Side-chain swaps in a nanobody against a Pseudomonas monooxygenase

An arginine stands out in the middle of this site, on a strand where charged residues alternate with leucines. It belongs to our target, the antibiotic biosynthesis monooxygenase of Pseudomonas alcaligenes.

Target sequence: MPQAIVGLVSCQAMRNQAATLEQRLVELQQRILTDAACQGCELLRQGEVWQLRGLWVSRQALEANLRLPHLQEMLGRLLGEGLVQRLELYQEASGFSRSSGG

Starting nanobody: QVQLVESGGGLVQAGASLRLSCAASGSLVSDDGISFGWYRQAPGKQRELVAAIEEESGSTNYADSVKGRFTISRDRAKNMVYLQMNSLKPEDTAVYYCNFSNVGPTYIYWSWGQGTQVTVSS

Predicted complex (target, then binder):
């Protein structure tokens, strides 16, 4: 049984780019939410650091979403427009797990 | 995480040379898929690749506009990346950014330095 997975995009904004970065991250969030395998996607901000946290039904679903041409195009624009000082994309096991045996 | 600090920029005349340096520090998440690069951004333009070097293979890649004039190199012992820029032209004026990337099947890490200004006067 596949475990739910948290996909994370963590960005540190380039100087004076926080507002534009936020707009691009909201666009990315909205696009991710159109995938039926995404169970939720929240955008968090602390200072100049943003985190997009998506909950996915499986690792395979997250990886399939990352391969989508429009997803790759949106990520490429974040880097090409000079909006981020640092970008990290990674996965974590869900911090919450529910047994289905009950 | 990887921190990058660029140096070596300045104001020079056309035809001159400059050597940019990038000091890398921090720890890596994966040993695979490591690349260093130099990008540049002129006012009002998107950041563009200038040169890149793959850590494992040593393979290099250059933008057409700088081929034959610029050379990227890597000193693993000192954890430095260099960009030797010869025959500089006014069109090379930009902020130059050192880049680190670490790309694996389930992990991507990208970071930039804060940039160093290169200004080439005619």
């Amino acid at each position: 049984m596949p475990q739910a997975i948290v996909g994370l995009v963590s960005c540190q904004a380039m100087r004076n780019q926080a507002a534009t970065l936020e707009q691009r991250l909201v666009e990315l969030q909205q696009r991710i939410l159109t995938d039926a395998a995404c169970q939720g996607c929240e955008l968090l901000r602390q200072g100049e650091v943003w985190q997009l946290r998506g909950l996915w039904v499986s690792r395979q679903a997250l990886e399939a979403n990352l391969r989508l041409p429009h997803l790759q195009e949106m990520l490429g624009r974040l880097l090409g427009e000079g909006l981020v000082q640092r970008l990290e994309l990674y996965q974590e096991a869900s911090g919450f797990s529910r047994s289905s045996g009950g | 995480q990887v921190q990058l600090v660029e140096s070596g920029g300045g104001l020079v005349q056309a035809g001159a040379s400059l050597r940019l340096s990038c000091a890398a520090s921090g720890s890596l998440v994966s040993d695979d898929g490591i690349s260093f690069g130099w990008y540049r951004q002129a006012p009002g333009k998107q950041r563009e690749l200038v040169a890149a070097i793959e850590e494992e293979s040593g393979s290099t890649n250059y933008a057409d506009s700088v081929k034959g004039r610029f050379t990227i190199s890597r000193d693993r012992a000192k954890n430095m990346v260099y960009l030797q820029m010869n025959s500089l032209k006014p069109e090379d004026t930009a902020v130059y950014y050192c880049n680190f990337s670490n790309v694996g099947p389930t992990y991507i890490y990208w970071s930039w330095g804060q940039g160093t200004q290169v200004t080439v006067s005619s």

Every structure and every effect on binding here is computed, not measured. Numbering is sequential along each chain and follows no antibody scheme.

At the start, the binder's third hypervariable loop, CDR3, runs alongside that strand. Binder I108, W110 and framework residue W112 form backbone hydrogen bonds with target L89, L87 and Q85, respectively. Each mutant is made from and compared with the reference, the best design so far.

1. Does T106→N in CDR3 weaken or strengthen the predicted grip on the target? Result: It weakens it. Binder T106 only grazes target E63, L89, Y90 and Q91, yet with asparagine the binder cannot be placed reliably. Threonine's branched side chain may help shape the loop.

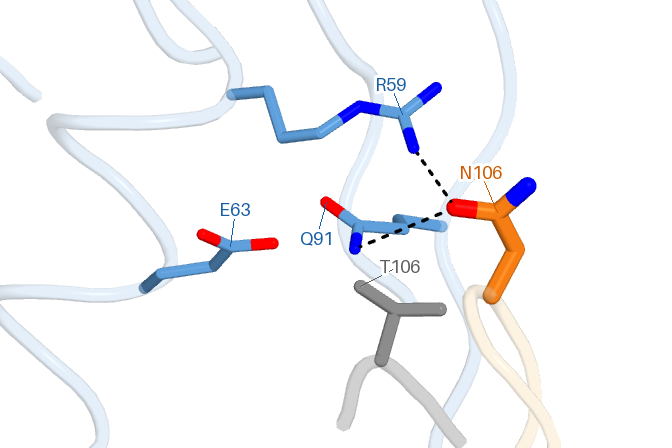
T106→N near target R59, E63 and Q91, with the old side chain gray, the new one orange and target residues blue. Throughout, dashed lines are the polar contacts of just the one model drawn; the text follows the consensus of the predictions, so the two can differ.

2. Is the Y107→E/I108→D mutant predicted to bind less or more avidly than the reference? Result: Less avidly. Binder Y107 hydrogen-bonds to target E88 and rests against E88 and Y90, while binder I108 lies against target L89. The mutant has no dependable pose. Acids plausibly suit neither a glutamate nor a leucine neighbour, though we cannot divide the blame.

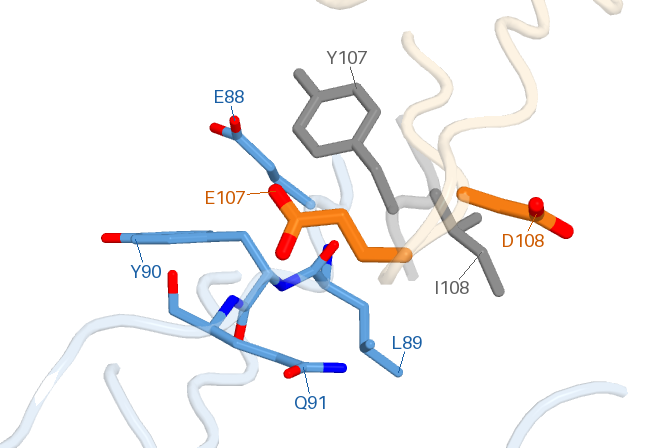
Y107→E/I108→D laid onto the reference pose, with target E88, L89, Y90 and Q91.

3. Should we expect Y109→E in CDR3 to keep, gain or lose binding? Result: It is likely to lose binding. Binder Y109 lies against target R86 and E88. Glutamate might pair with the arginine, but it gives up the ring and may repel E88. No clear binding mode emerges.

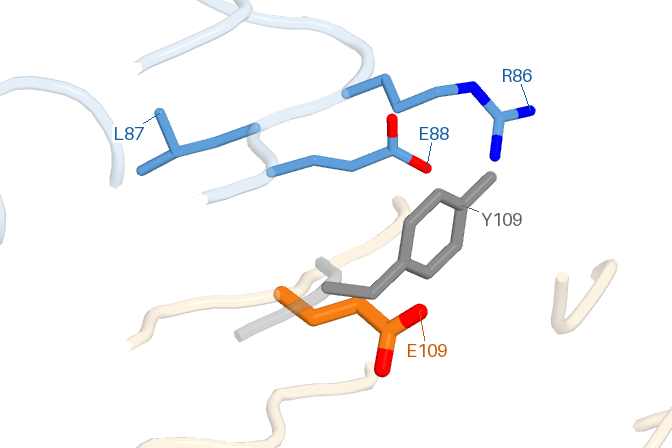
Y109→E beside target R86, L87 and E88.

4. Does Y107→D loosen or tighten the modelled grip? Result: It loosens it. The binder's placement becomes uncertain. Aspartate is probably too short to replace a ring that reaches target Y90 and a hydroxyl that can donate a hydrogen bond to target E88.

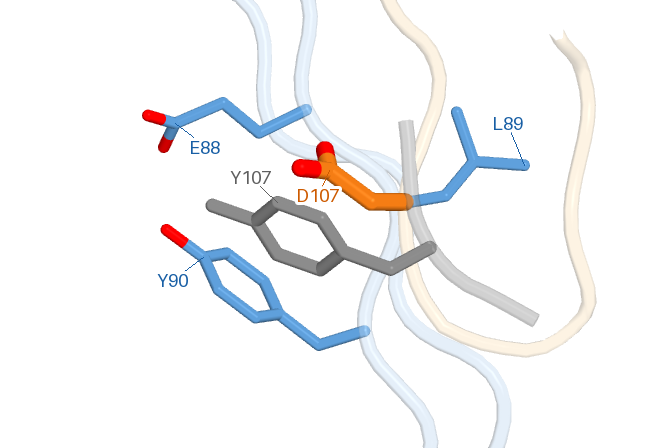
Y107→D beside target E88, L89 and Y90.

5. Is the Y107→W mutant computed to bind less or more avidly? Result: Less avidly. Tryptophan is aromatic and can donate a hydrogen bond, but it yields no trustworthy pose. The surface of target E88 and Y90 may need tyrosine's particular shape and donor position.

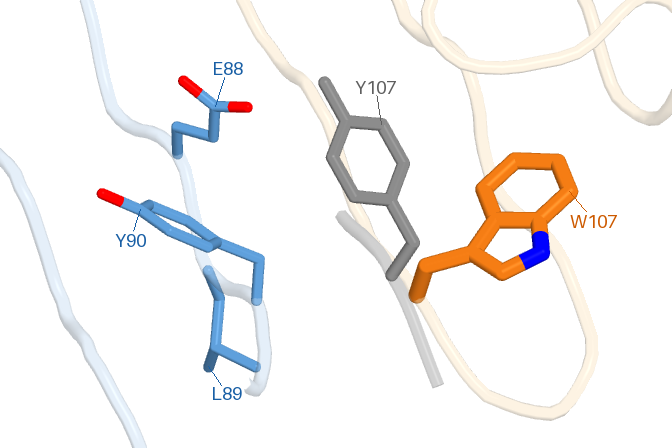
Y107→W laid onto the reference pose, with target E88, L89 and Y90.

6. Would you expect Y109→S to keep, gain or lose binding? Result: A loss is likely. Serine offers a hydroxyl but no ring to lay against target R86 and E88, and the complex is poorly defined. Since serine is neutral, lost packing could explain both this mutant and the glutamate one.

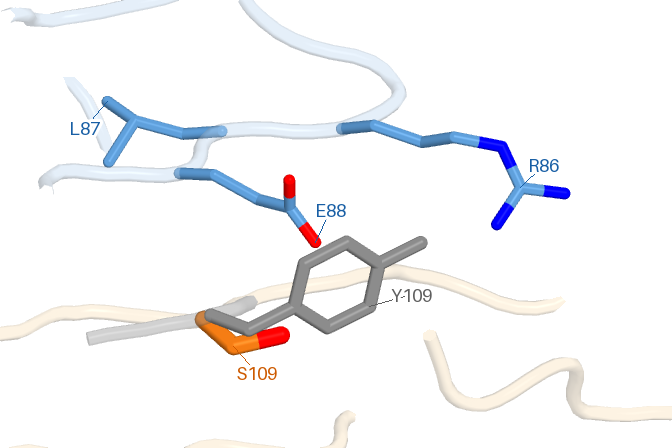
Y109→S beside target R86, L87 and E88.

7. What does T106→Q do to the predicted grip? Result: It weakens it. Glutamine could reach further toward target E63 and Q91, which threonine only brushes, but no reliable arrangement results. Like asparagine, it lacks threonine's branch next to the backbone.

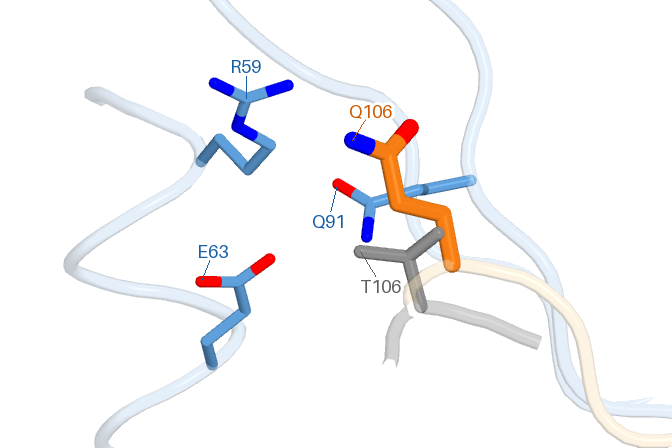
T106→Q near target R59, E63 and Q91.

8. Should the Y107→F mutant bind less or more avidly than the reference? Result: Less avidly, by prediction. Only the hydroxyl is removed, yet the pose becomes doubtful. This suggests that the hydrogen bond from binder Y107 to target E88 matters.

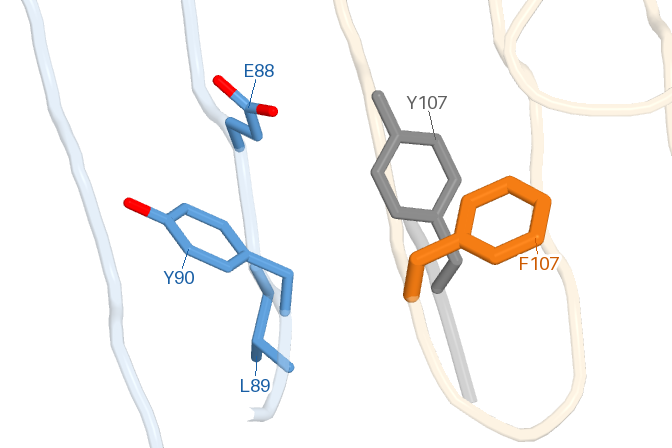
Y107→F beside target E88, L89 and Y90.

9. Is I108→F expected to keep, gain or lose binding? Result: It is likely to gain binding, and becomes the reference. Binder F108 retains the backbone bond and packing with target L89 and also reaches L79 and L87, while binder W112 loses its contact with target V84. An aromatic ring suits a leucine patch, although that does not prove the added packing causes the gain.

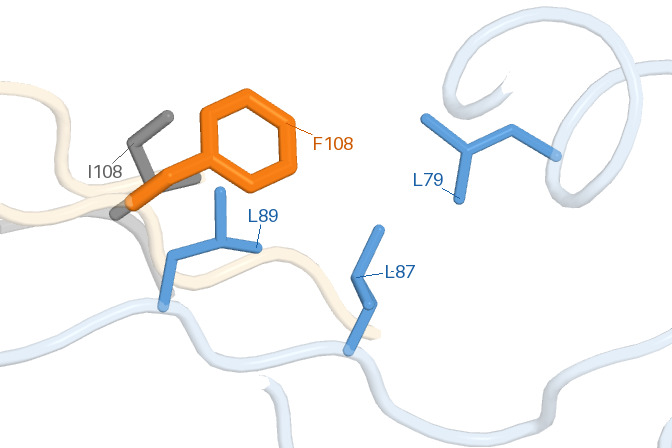
I108→F among target L79, L87 and L89.

10. Does T106→K/Y109→H weaken or strengthen the computed grip? Result: It weakens it. In the new reference, binder T106 rests on target E63, and binder Y109 on target R86 and E88. Lysine could pair with E63, and histidine keeps a smaller ring, but the mutant has no settled placement. Either swap could be responsible.

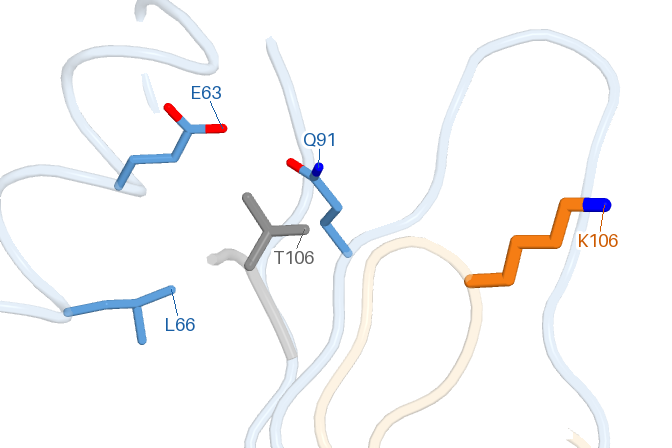
T106→K, with the mutant laid onto the reference pose, near target E63, L66 and Q91.

11. Is the S111→P mutant predicted to bind less or more avidly? Result: Far less avidly. Binder S111 touches target R86 and sits between residues whose backbones bond to the target strand. Proline restricts the backbone and has no amide hydrogen, so it probably distorts this pairing. No credible pose remains.

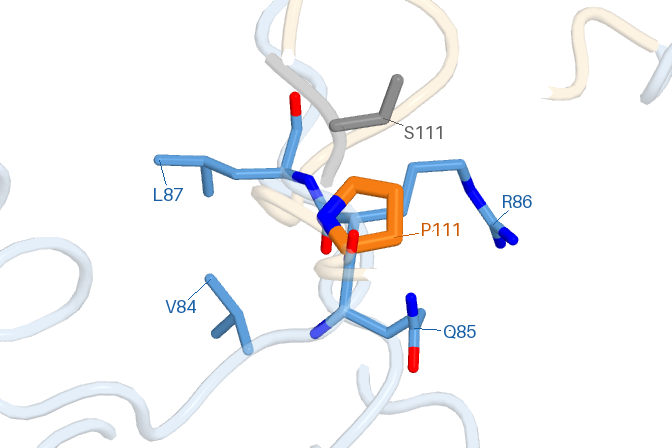
S111→P laid onto the reference pose, with target V84, Q85, R86 and L87.

12. Do we expect Y107→V to keep, gain or lose binding? Result: A large loss is likely. Valine has neither ring nor hydroxyl, and leaves the binder's position unresolved. In this reference, however, binder Y107 merely skims target L89, so its contacts do not explain the size of the loss.

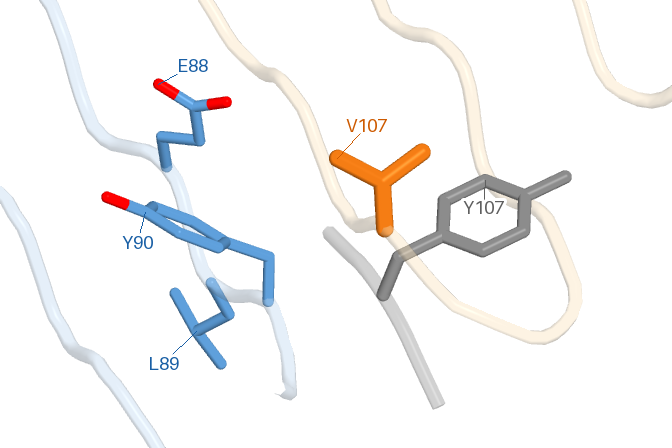
Y107→V beside target E88, L89 and Y90.

13. Does P105→I/F108→L in CDR3 loosen or tighten the modelled grip? Result: It loosens it. Binder P105 has no lasting target contact, whereas F108 lies on the target's leucine patch. The mutant cannot be positioned with confidence. Losing proline may relax the loop, but neither swap is tested alone.

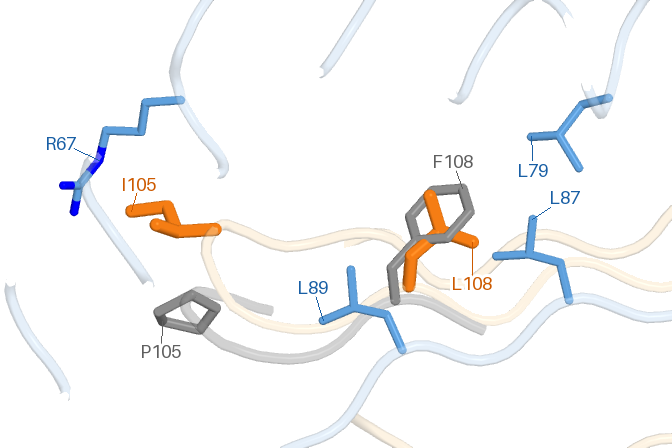
P105→I/F108→L with target R67, L79, L87 and L89.

14. Is the F108→T mutant computed to bind less or more avidly? Result: About equally avidly, and the reference keeps F108. Threonine preserves the backbone bond to target L89 but gives up the ring's packing, while binder W110 gains contact with target L87. That may compensate, and a large side chain at 108 appears dispensable.

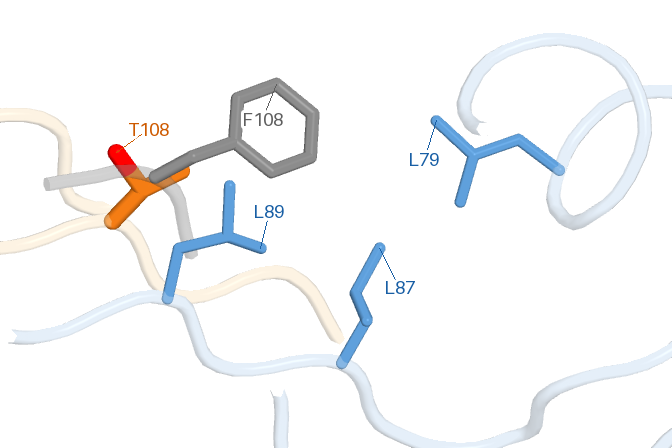
F108→T among target L79, L87 and L89.

15. Would you expect W110→A to keep, gain or lose binding? Result: A large gain is likely, and this mutant becomes the reference. Alanine gives up tryptophan's contact with target L79 but keeps the backbone bond to L87, and binder Q114 gains a hydrogen bond to target R15. Perhaps the bulky ring keeps the binder from settling against the strand.

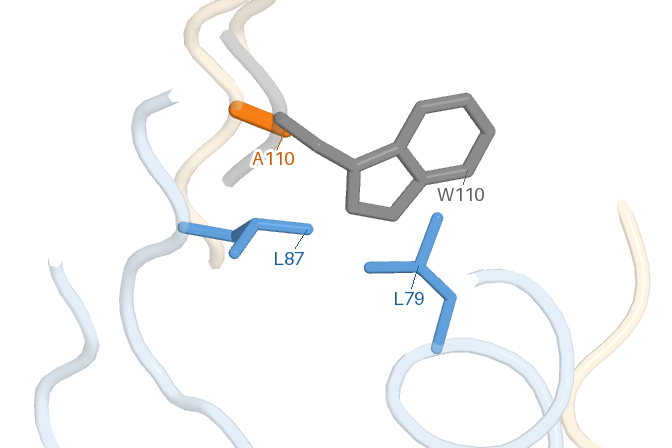
W110→A beside target L79 and L87.

16. Does S101→R in CDR3 weaken or strengthen the predicted grip? Result: It weakens it. Binder S101 makes no consistent target contact, and arginine only grazes target L79. A charge beside a leucine may be unwelcome, but so faint a contact explains little.

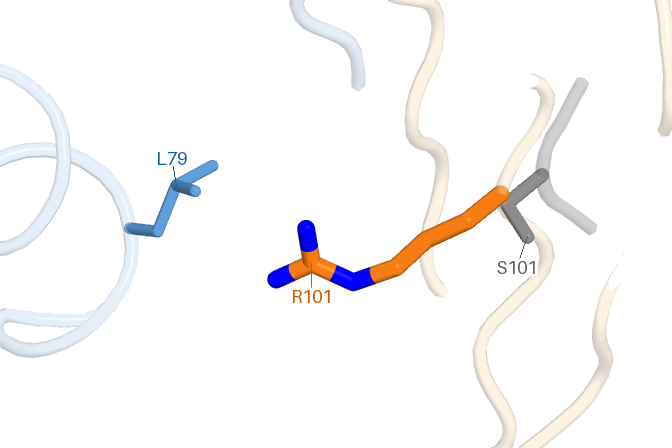
S101→R near target L79.

17. Should the F36→V/N102→L mutant bind less or more avidly? Result: More avidly, by prediction, and both swaps enter the reference. Neither binder position, 36 in CDR1 or 102 in CDR3, steadily touches the target before or after. Elsewhere, binder Q41 gains a hydrogen bond to the backbone of target E81, and binder R47 settles against target G80. The effect seems indirect, and the credit belongs to the pair.

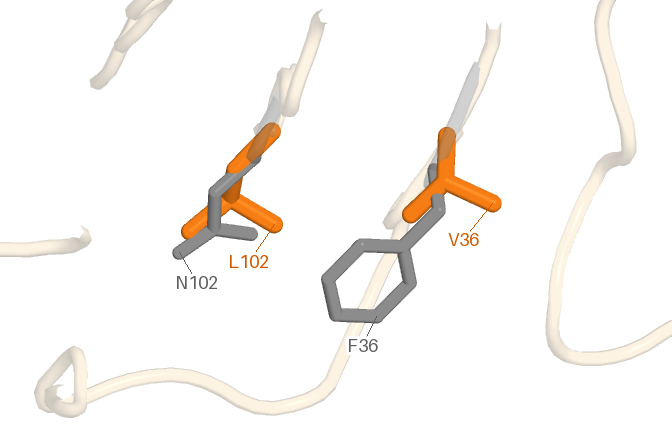
F36→V/N102→L, with no target residue close enough to be drawn.

18. Is T106→G expected to keep, gain or lose binding? Result: It is likely to lose a great deal. Binder T106 only brushes target R59, E63, L89, Y90 and Q91, yet glycine leaves no dependable pose. Its flexibility may unsettle the loop, which fits a shaping role for threonine.

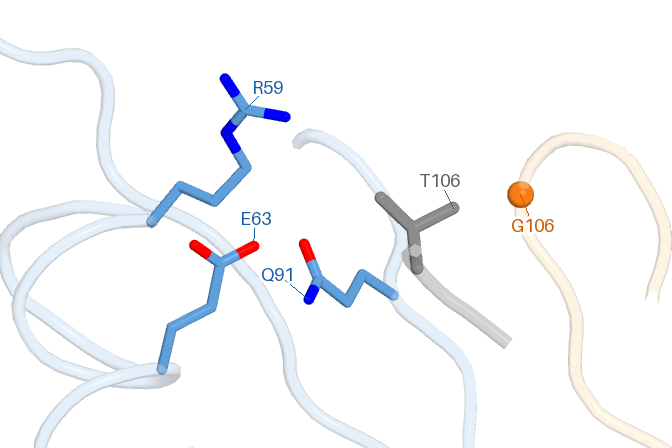
T106→G laid onto the reference pose, near target R59, E63 and Q91.

The best design overall carries F36→V/N102→L/I108→F/W110→A. It is predicted to bind far better than the start, with a confidently modelled interface.

Final sequence: QVQLVESGGGLVQAGASLRLSCAASGSLVSDDGISVGWYRQAPGKQRELVAAIEEESGSTNYADSVKGRFTISRDRAKNMVYLQMNSLKPEDTAVYYCNFSLVGPTYFYASWGQGTQVTVSS

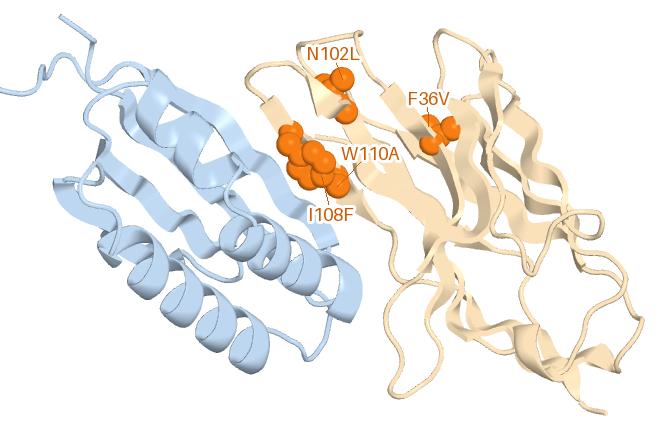
The whole final complex, with the target pale blue, the binder pale orange and the side chains that differ from the start as orange spheres.

What, then, does this target want? The predictions favor backbone pairing of binder 108, 110 and 112 with target L89, L87 and Q85. Along that stretch they favor tyrosine at binder 107 against target E88 and Y90, tyrosine at 109 against R86 and E88, and small alanine over tryptophan at 110. Phenylalanine at 108 covers the target's leucines, though threonine does about as well when tested alongside W110. Threonine is preferred at binder 106, as is the pair V36 and L102 away from the contact surface.

The framework completes the modelled interface: binder Q1 meets target R86, Q41 meets E81, Q46 and R47 meet G80, Y97 meets M14, W112 meets L79 and V84, and Q114 meets R15 and Q85.

In the binder, the predictions disfavor replacing Y107 or Y109, even with another aromatic at 107, adding acids along that stretch, and placing arginine at 101. They weigh most heavily against proline at 111, valine at 107 and glycine at 106.